# A nanobody on a 5-oxoprolinase subunit B family protein: what each side chain does

The surface to be covered is the end of a helix plus nearby loops, on a 5-oxoprolinase subunit B family protein from Pseudomonadota. It mixes greasy and aromatic side chains with a positive charge, a negative charge and exposed backbone. The binder is a nanobody, which reaches it with its three variable loops, CDR1, CDR2 and CDR3.

Target sequence: ICIRDRGKTIEIPVDYGGEYATDLPALCDLSGLSDREVVRIHHEATYRVFALGSAPGFGYLHGLDPRIYMPRKTVPSLKIPKGCVTIGGMQTGVAMLTGPNGWNSIGFATLEMFDPTLPSPAMMAPGDTVRFLPARIEL

Starting nanobody sequence: QVQLVESGGGLVQAEGSLRLSCLVSGDTINPLYIGWYRQAPGKQREFVARILIFGILEYADSVRGRFTISKDNSKKTLYLQMGSLQPEDTAVYYCRLANTRPYWGQGTQVTVSS

In silico complex, binder last:
């Protein structure tokens, strides 16, 4: 038996909905799904870190269910807070910097995913498995 | 822009069959999905069936096994073959396409008599 991937599994607690889920209504309209269905689909999937982005600790996560794909905004939001759980096209991720961002926010992750005081500051590495755990659902 | 025009609705007896068509015009290269929704009098619009990106098919539980969704890209037409129709299937049927935003057709009435 060939074992080709030994990345670690990262579980990220997420507050879905609420004040940070500014794009959840638009995703519901686009997908034709209820907010509960969107949240369920997002957190039940298993994701893989495909690559790291330029922001410290940001990972491009693959494995998003096609039912909830959502294109990046053509006019980016002026300020998406660090910690927002987002969807951009066929990918999902957690924003690592507060600032202009075209990804679509559906929740908020409080877990620190970059700590420069550690020997390995970024939590995510390519090949890691990521699961989102619904810590709170406020719809 | 995208326009969707449904046709093929009508009156049919219970246990009968009907085929709906949805003609798509405008730029629709690689939509996120195209599908059918329906709205019965006094009820919320509900999902029926759709073809997702990459050809993935999805059906509501209430129609699985009785309805078949398909498309003919050369004719830019989406179809819904409806079999074993029941009075509960009576509704206005809408075609929906999503790319960066959702688009709706005007709907076609399906009435199933007992």
């Amino acid at each position: 038996i060939c074992i080709r991937d030994r990345g670690k599994t990262i579980e990220i607690p997420v507050d879905y909905g609420g004040e940070y889920a500014t794009d959840l209504p638009a995703l519901c309209d686009l997908s034709g799904l209820s907010d509960r269905e969107v949240v369920r689909i997002h957190h039940e999937a298993t994701y893989r870190v495909f690559a790291l982005g330029s922001a410290p600790g940001f990972g491009y996560l693959h494995g998003l269910d096609p039912r909830i794909y959502m294109p990046r905004k053509t006019v980016p939001s002026l300020k998406i807070p660090k910690g927002c759980v987002t969807i951009g096209g066929m990918q999902t991720g957690v924003a690592m910097l507060t600032g202009p961002n075209g990804w679509n926010s559906i929740g908020f992750a409080t877990l620190e995913m970059f700590d420069p005081t550690l020997p390995s500051p970024a939590m995510m590495a390519p090949g890691d498995t990521v699961r989102f755990l619904p810590a709170r659902i406020e719809l | 822009q995208v326009q969707l025009v449904e046709s093929g609705g009508g009156l049919v007896q219970a246990e009968g069959s009907l085929r709906l068509s949805c003609l798509v015009s405008g730029d629709t290269i690689n939509p996120l999905y195209i599908g059918w929704y329906r709205q019965a009098p006094g009820k919320q619009r509900e999902f029926v069936a759709r073809i997702l990106i990459f050809g993935i098919l999805e059906y509501a539980d209430s129609v699985r096994g009785r309805f078949t969704i398909s498309k003919d890209n050369s004719k830019k037409t989406l179809y819904l073959q409806m079999g074993s129709l029941q009075p509960e299937d009576t509704a206005v049927y809408y075609c929906r396409l999503a790319n960066t935003r959702p688009y709706w057709g005007q709907g076609t009435q399906v009435t199933v008599s007992s």

Residues are numbered sequentially along each chain. On the target, the helix supplies Cys28, Asp29, Leu30 and Ser31; the loops supply Gly32, Leu33, Pro66, Arg67, Tyr69, Met70, Pro71 and Met90. In the starting nanobody, CDR1 covers Leu30, CDR2 spans Ser31, Arg67, Tyr69 and Met90, and CDR3 holds Asp29.

Structures and binding changes alike come from a structure prediction model's own scoring, not from the lab.

## 1. Tyr33Val with Ile53Met

What happens when CDR1 gives up a tyrosine for a small valine while CDR2 swaps isoleucine for the longer, flexible methionine?

Result: The predicted effect of this pair is positive, and the variant becomes the best design so far. Tyr33 had hydrogen-bonded to the backbone of the target's Leu30 and packed on Ser31; Val33 packs on Leu30 instead. Residue 53 keeps Tyr69 and adds Pro71. Elsewhere, the binder's Leu52 gains Pro66 and its Ala98 gains Leu30. Extra greasy contact may outweigh the lost hydrogen bond, but the mutations come together, so neither can be credited alone.

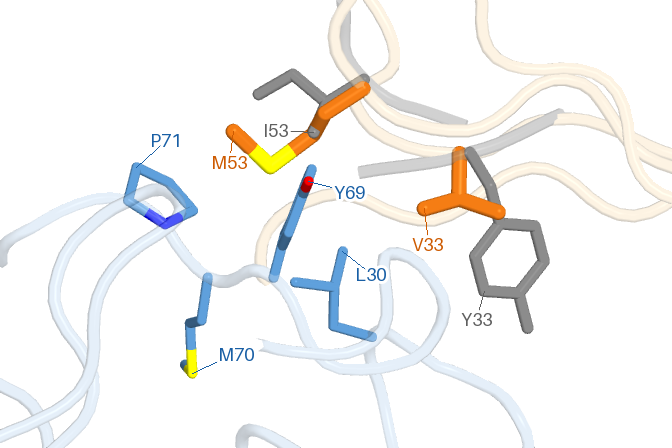
Close-up of Tyr33Val and Ile53Met, with the old binder laid onto the new pose: old side chains gray, new ones orange, and target residues Leu30, Tyr69, Met70 and Pro71 blue. Here and below, any dashes link polar atoms that lie close in one sampled model; a bond that most other predictions lack is treated as absent in the text.

## 2. Arg50Asn with Met53Asn

Can two CDR2 positions both take asparagine, a short, polar, uncharged residue?

Result: No; the predicted effect is strongly negative, and the best design so far stands. Arg50 had reached the backbone of the target's Ser31 with a side-chain hydrogen bond, and Met53 had packed on Tyr69 and Pro71. With both replaced, the model cannot place the binder reliably. Asparagine is shorter than arginine and more polar than methionine, so either loss could contribute.

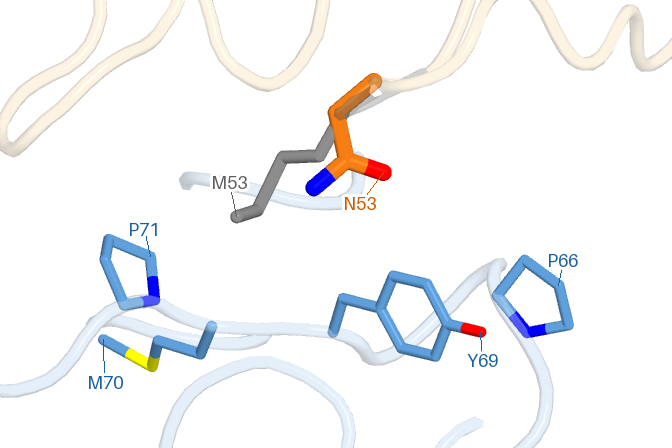
Close-up of the Met53Asn mutation, with target residues Pro66, Tyr69, Met70 and Pro71.

## 3. Phe54His

Phe54, in CDR2, packs on the target's Tyr69 and Met90. Would histidine, a smaller and more polar ring, serve there?

Result: The model predicts a large negative effect, so Phe54 stays. The variant has no dependable placement, and neither contact can be counted on. Histidine is still aromatic, which suggests that a ring alone is not enough and that a greasy one suits Tyr69 and Met90 better.

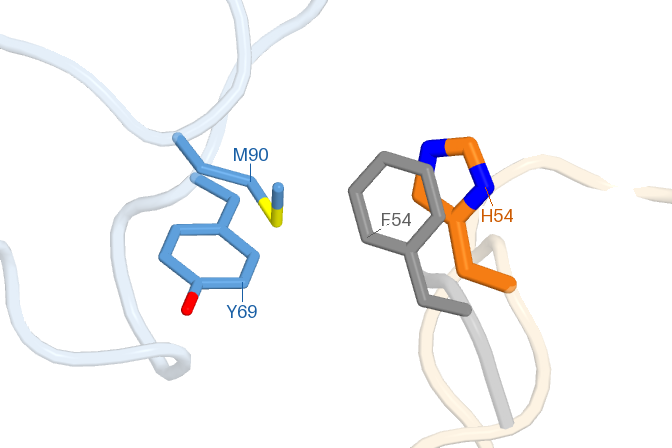
Close-up of the Phe54His mutation beside target residues Tyr69 and Met90.

## 4. Arg50Tyr with Ala98Tyr

What if tyrosine replaces both Arg50 in CDR2 and the small Ala98 in CDR3?

Result: A strongly negative effect is predicted, and the variant is set aside. Before the change, Arg50 hydrogen-bonds to the backbone of Ser31 and Ala98 packs on Leu30. Afterward the interface is no longer modelled with confidence. Tyrosine lacks arginine's charge and is far bulkier than alanine; the pair does not show which difference matters more.

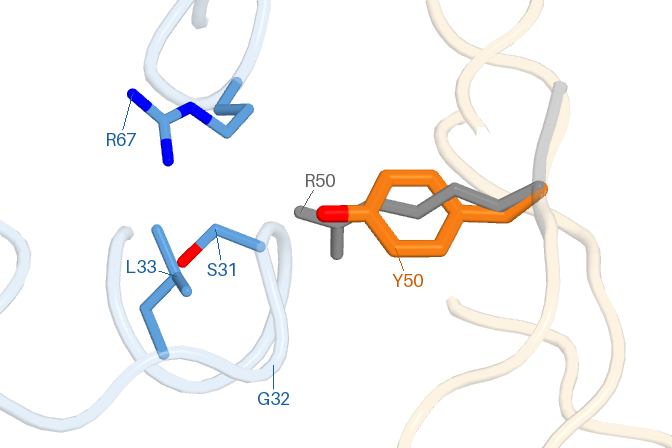
Close-up of the Arg50Tyr mutation, with the variant laid onto the earlier design's pose and target residues Ser31, Gly32, Leu33 and Arg67 drawn.

## 5. Phe54Glu

Could a negative charge at position 54 work against Tyr69 and Met90?

Result: The predicted effect is negative, and large; the best design so far is unchanged. Phenylalanine's packing on both target residues gives way to an uncertain pose. Glutamate is charged and has no ring, a likely mismatch for a mostly greasy patch.

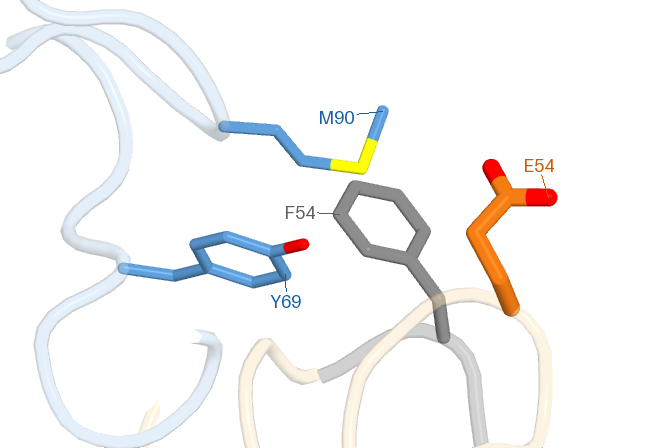
Close-up of the Phe54Glu mutation, with target residues Tyr69 and Met90.

## 6. Ala98Lys

Ala98 sits in CDR3 against the target's Leu30. Is there a use for a long, positively charged lysine here, with Asp29 next door?

Result: Apparently not: the effect is predicted to be strongly negative, and Ala98 is kept. Alanine's small greasy contact with Leu30 is lost along with a trustworthy pose. Lysine's size and charge probably suit this spot poorly, even with an acidic residue nearby.

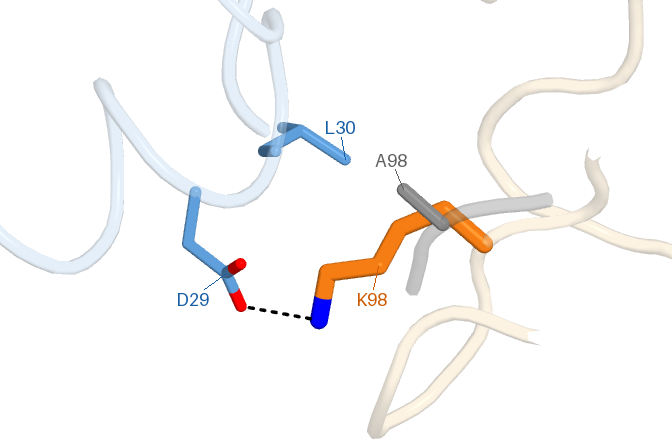
Close-up of the Ala98Lys mutation, with target residues Asp29 and Leu30.

## 7. Arg96Phe with Asn99Asp

Two CDR3 residues change here, arginine to phenylalanine and asparagine to aspartate. Does the loop still hold the helix end?

Result: It does not in the model, where the predicted effect is strongly negative and the variant is dropped. Arg96 had hydrogen-bonded to the backbone of Asp29, while Asn99 made only slight contact with Leu30. Phenylalanine's side chain cannot hydrogen-bond, and the swap also removes a positive charge near an acidic residue. That loss is a plausible cause, though Asn99Asp adds a negative charge and cannot be ruled out.

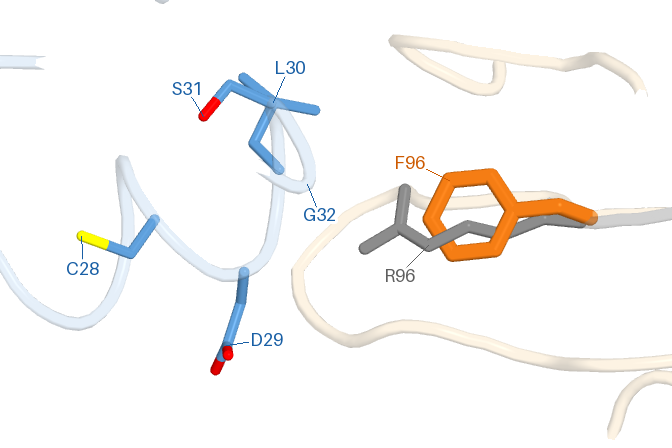
Close-up of the Arg96Phe mutation, with the variant laid onto the earlier design's pose and target residues Cys28, Asp29, Leu30, Ser31 and Gly32 drawn.

## 8. Phe54Ile with Pro102Thr

Isoleucine keeps position 54 greasy but removes the ring, while threonine replaces a CDR3 proline. Is that tolerated?

Result: Again the predicted effect is negative by a wide margin, and the best design so far carries on. Phe54's packing on Tyr69 and Met90 and Pro102's packing on Asp29 both disappear from any reliable model. Losing the aromatic ring may hurt, but the proline change is an equally open explanation.

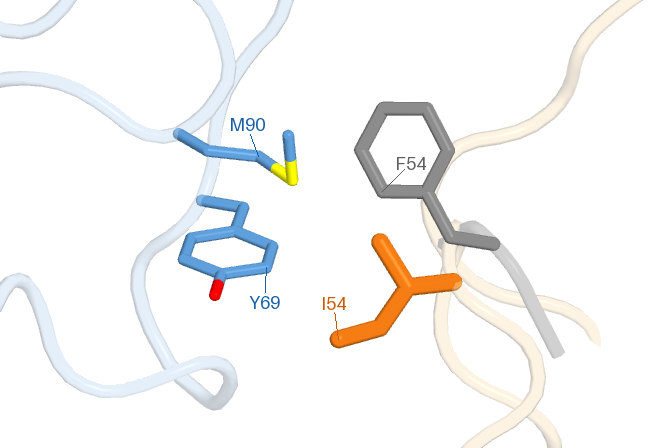
Close-up of the Phe54Ile mutation, with target residues Tyr69 and Met90.

## 9. Arg50Glu with Pro102Tyr

What does reversing the charge at position 50 do, when a bulky tyrosine also replaces Pro102?

Result: This variant has a strongly negative predicted effect and is not adopted. The hydrogen bond from Arg50 to the backbone of Ser31 and the packing of Pro102 on Asp29 are both gone, with no settled pose in their place. Glutamate cannot supply arginine's positive charge, but the shared change leaves the blame undivided.

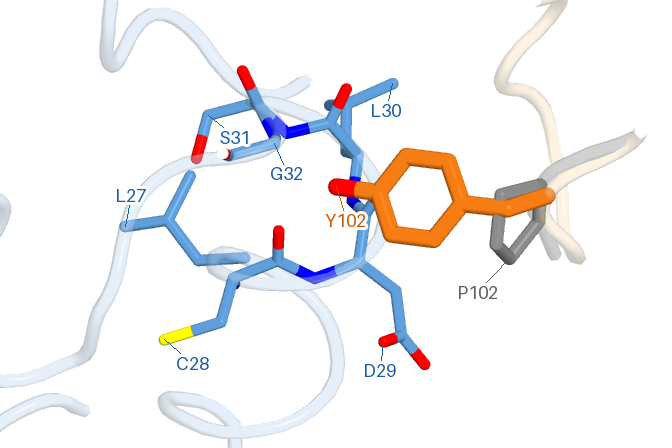
Close-up of the Pro102Tyr mutation, with the variant laid onto the earlier design's pose and target residues Leu27, Cys28, Asp29, Leu30, Ser31 and Gly32 drawn.

## 10. Met53Gly with Phe54Asn

How much does the tip of CDR2 matter if one side chain is removed and its neighbor becomes small and polar?

Result: A great deal, by this prediction: the effect is strongly negative, and both original residues remain. Met53 had covered Tyr69 and Pro71, and Phe54 had covered Tyr69 and Met90. Glycine and asparagine offer little greasy surface to replace them, and the model finds no firm placement.

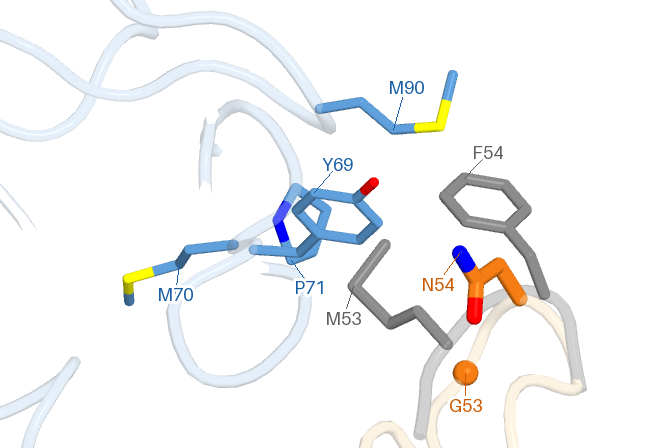
Close-up of the Met53Gly and Phe54Asn mutations, with the variant laid onto the earlier design's pose and target residues Tyr69, Met70, Pro71 and Met90 drawn.

## 11. Arg50Ser

Changed on its own, can Arg50 become serine, which is small but still able to hydrogen-bond?

Result: The predicted effect is negative and large, so arginine stays. Its hydrogen bond to the backbone of the target's Ser31 is not replaced in any pose the model trusts. Serine is probably too short to do arginine's job, and it carries no charge.

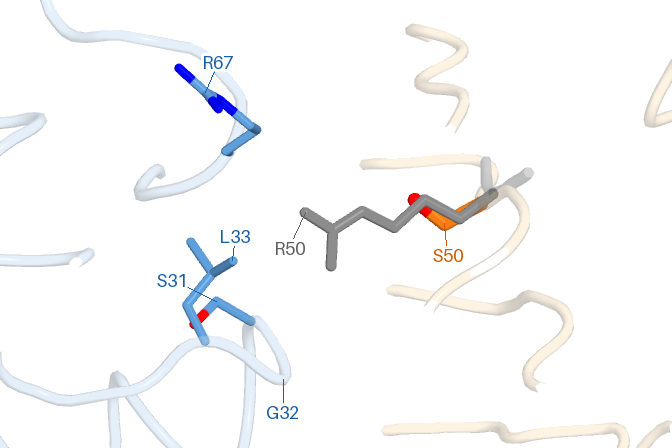
Close-up of the Arg50Ser mutation, with target residues Ser31, Gly32, Leu33 and Arg67.

## 12. Glu58Asp

Glu58, in CDR2, packs on the target's Arg67. What if the side chain keeps its negative charge but becomes slightly shorter?

Result: The predicted effect is positive, and Asp58 joins the best design so far. Asp58 packs on Arg67 just as Glu58 did. Either acid suits a positively charged partner, but the listed contact is the same before and after, so it does not explain the gain.

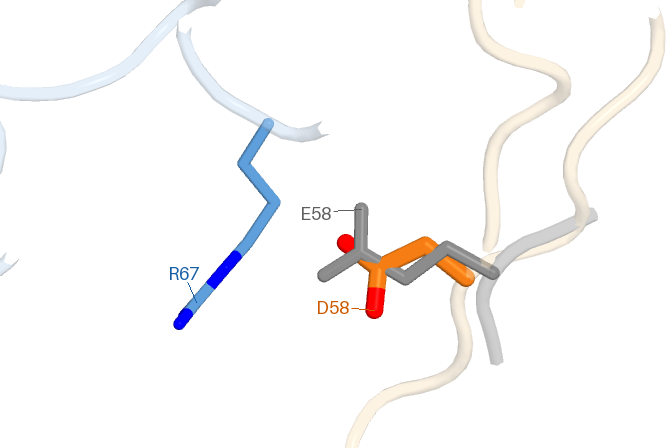
Close-up of the Glu58Asp mutation, with target residue Arg67.

## 13. Phe54Trp

Tryptophan is greasy, aromatic and larger than phenylalanine. Does more ring mean more grip?

Result: Not here; the predicted effect is negative, though less severely than for the other changes tried at this position. Phe54 remains. Trp54 keeps Tyr69 and Met90 and even adds Gly89, so contact count does not explain the loss. The extra bulk may simply fit less well.

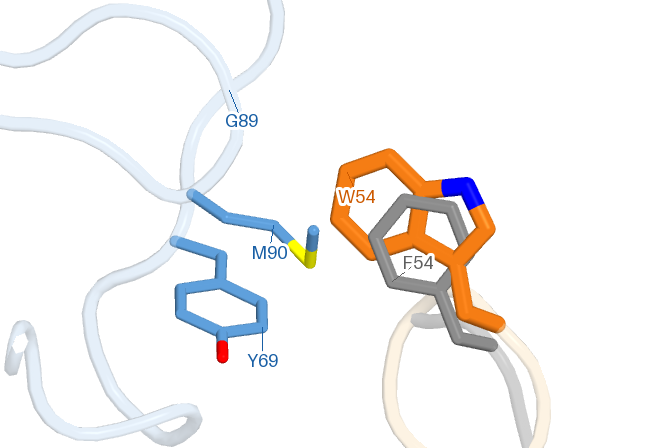
Close-up of the Phe54Trp mutation, with target residues Tyr69, Gly89 and Met90.

## 14. Arg50Leu with Pro102Leu

Would leucine, greasy and uncharged, do at both position 50 and position 102?

Result: The effect is predicted to be strongly negative, and neither mutation is kept. Leucine's side chain cannot make the hydrogen bond that Arg50 gives the backbone of Ser31, and Pro102's packing on Asp29 is no longer modelled reliably either. The lost hydrogen bond is a reasonable suspect, not a proven one.

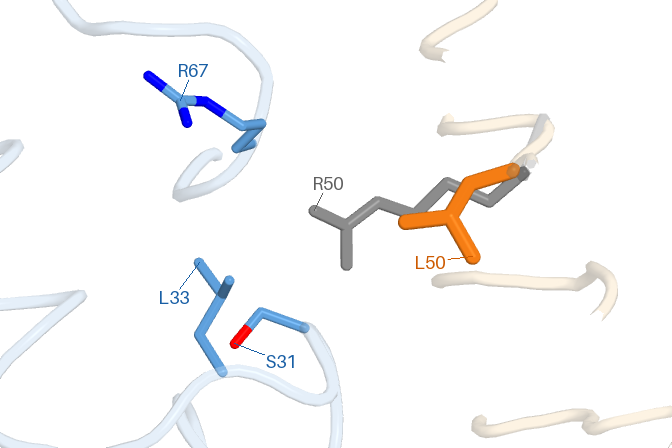
Close-up of the Arg50Leu mutation, with the variant laid onto the earlier design's pose and target residues Ser31, Leu33 and Arg67 drawn.

## 15. Pro102Asn

With nothing else altered, can asparagine stand in for Pro102 beside the target's Asp29?

Result: No, the predicted effect is strongly negative, and proline is retained. Asn102 keeps only a faint contact with Asp29, where Pro102 packed firmly. Asparagine's polarity does not make up for that, which suggests that proline's compact, rigid shape matters.

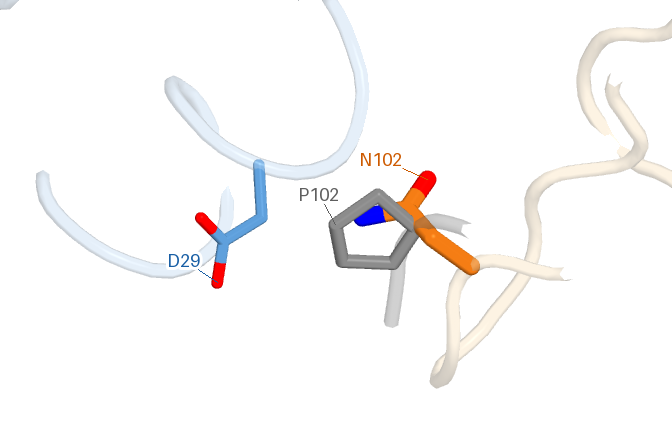
Close-up of the Pro102Asn mutation, with target residue Asp29.

## 16. Ile29Phe

Ile29 lies in CDR1 but has no steady contact with the target. Can a larger, aromatic residue there make any difference?

Result: It can: the predicted effect is positive, and Phe29 is carried forward. Phe29 does not touch the target steadily either, so direct contacts cannot account for the gain. An indirect effect on the shape of CDR1 is possible, but nothing here shows it.

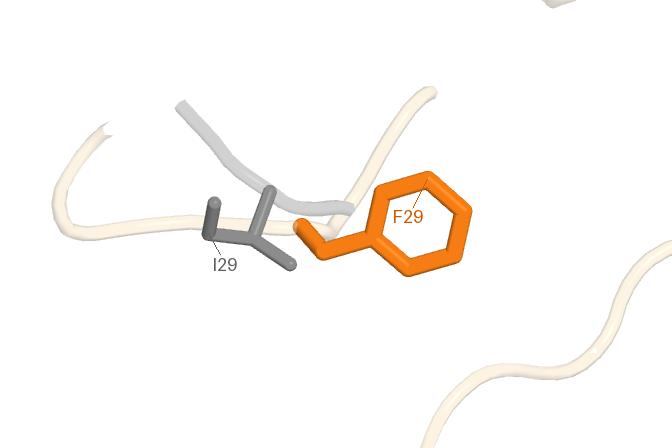
Close-up of the Ile29Phe mutation, with no target residue near enough to be drawn.

## The best design overall

The last variant is the best overall. It combines Ile29Phe, Tyr33Val, Ile53Met and Glu58Asp, and its predicted improvement over the starting nanobody is large.

Final nanobody sequence: QVQLVESGGGLVQAEGSLRLSCLVSGDTFNPLVIGWYRQAPGKQREFVARILMFGILDYADSVRGRFTISKDNSKKTLYLQMGSLQPEDTAVYYCRLANTRPYWGQGTQVTVSS

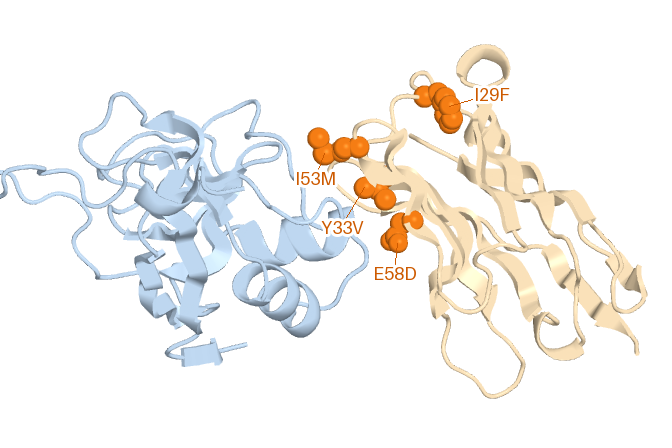
The whole final complex, with the target pale blue, the binder pale orange, and the side chains that differ from the start shown as orange spheres.

## What this target wants from a binder

For the helix end, the predictions favor arginine at binder positions 50 and 96, each hydrogen-bonding to target backbone: Arg50 to Ser31, Arg96 to Asp29 and Leu30. Every replacement tried at 50 fares badly, including serine alone. The case for Arg96 is weaker, since it changed only alongside Asn99.

Around Tyr69, Pro71 and Met90, they favor greasy side chains. Phe54 is the clearest case: polar, charged, ringless and larger replacements all lose, although two of those came with a partner mutation. Met53 looks useful, but it never changed alone.

Beside Leu30 and Asp29, small and compact residues are favored: Ala98 rather than lysine, and Pro102 rather than asparagine. Val33 also sits well on Leu30, within a successful pair. Facing Arg67, an acid at 58 is favored, with aspartate ahead of glutamate for reasons the contacts leave open. Phe29 helps in the model without touching the target.

What to avoid, then, is shortening or neutralizing Arg50, putting polar groups against the greasy patch, and crowding the helix end with bulk. Whether any of these nanobodies truly binds remains to be tested.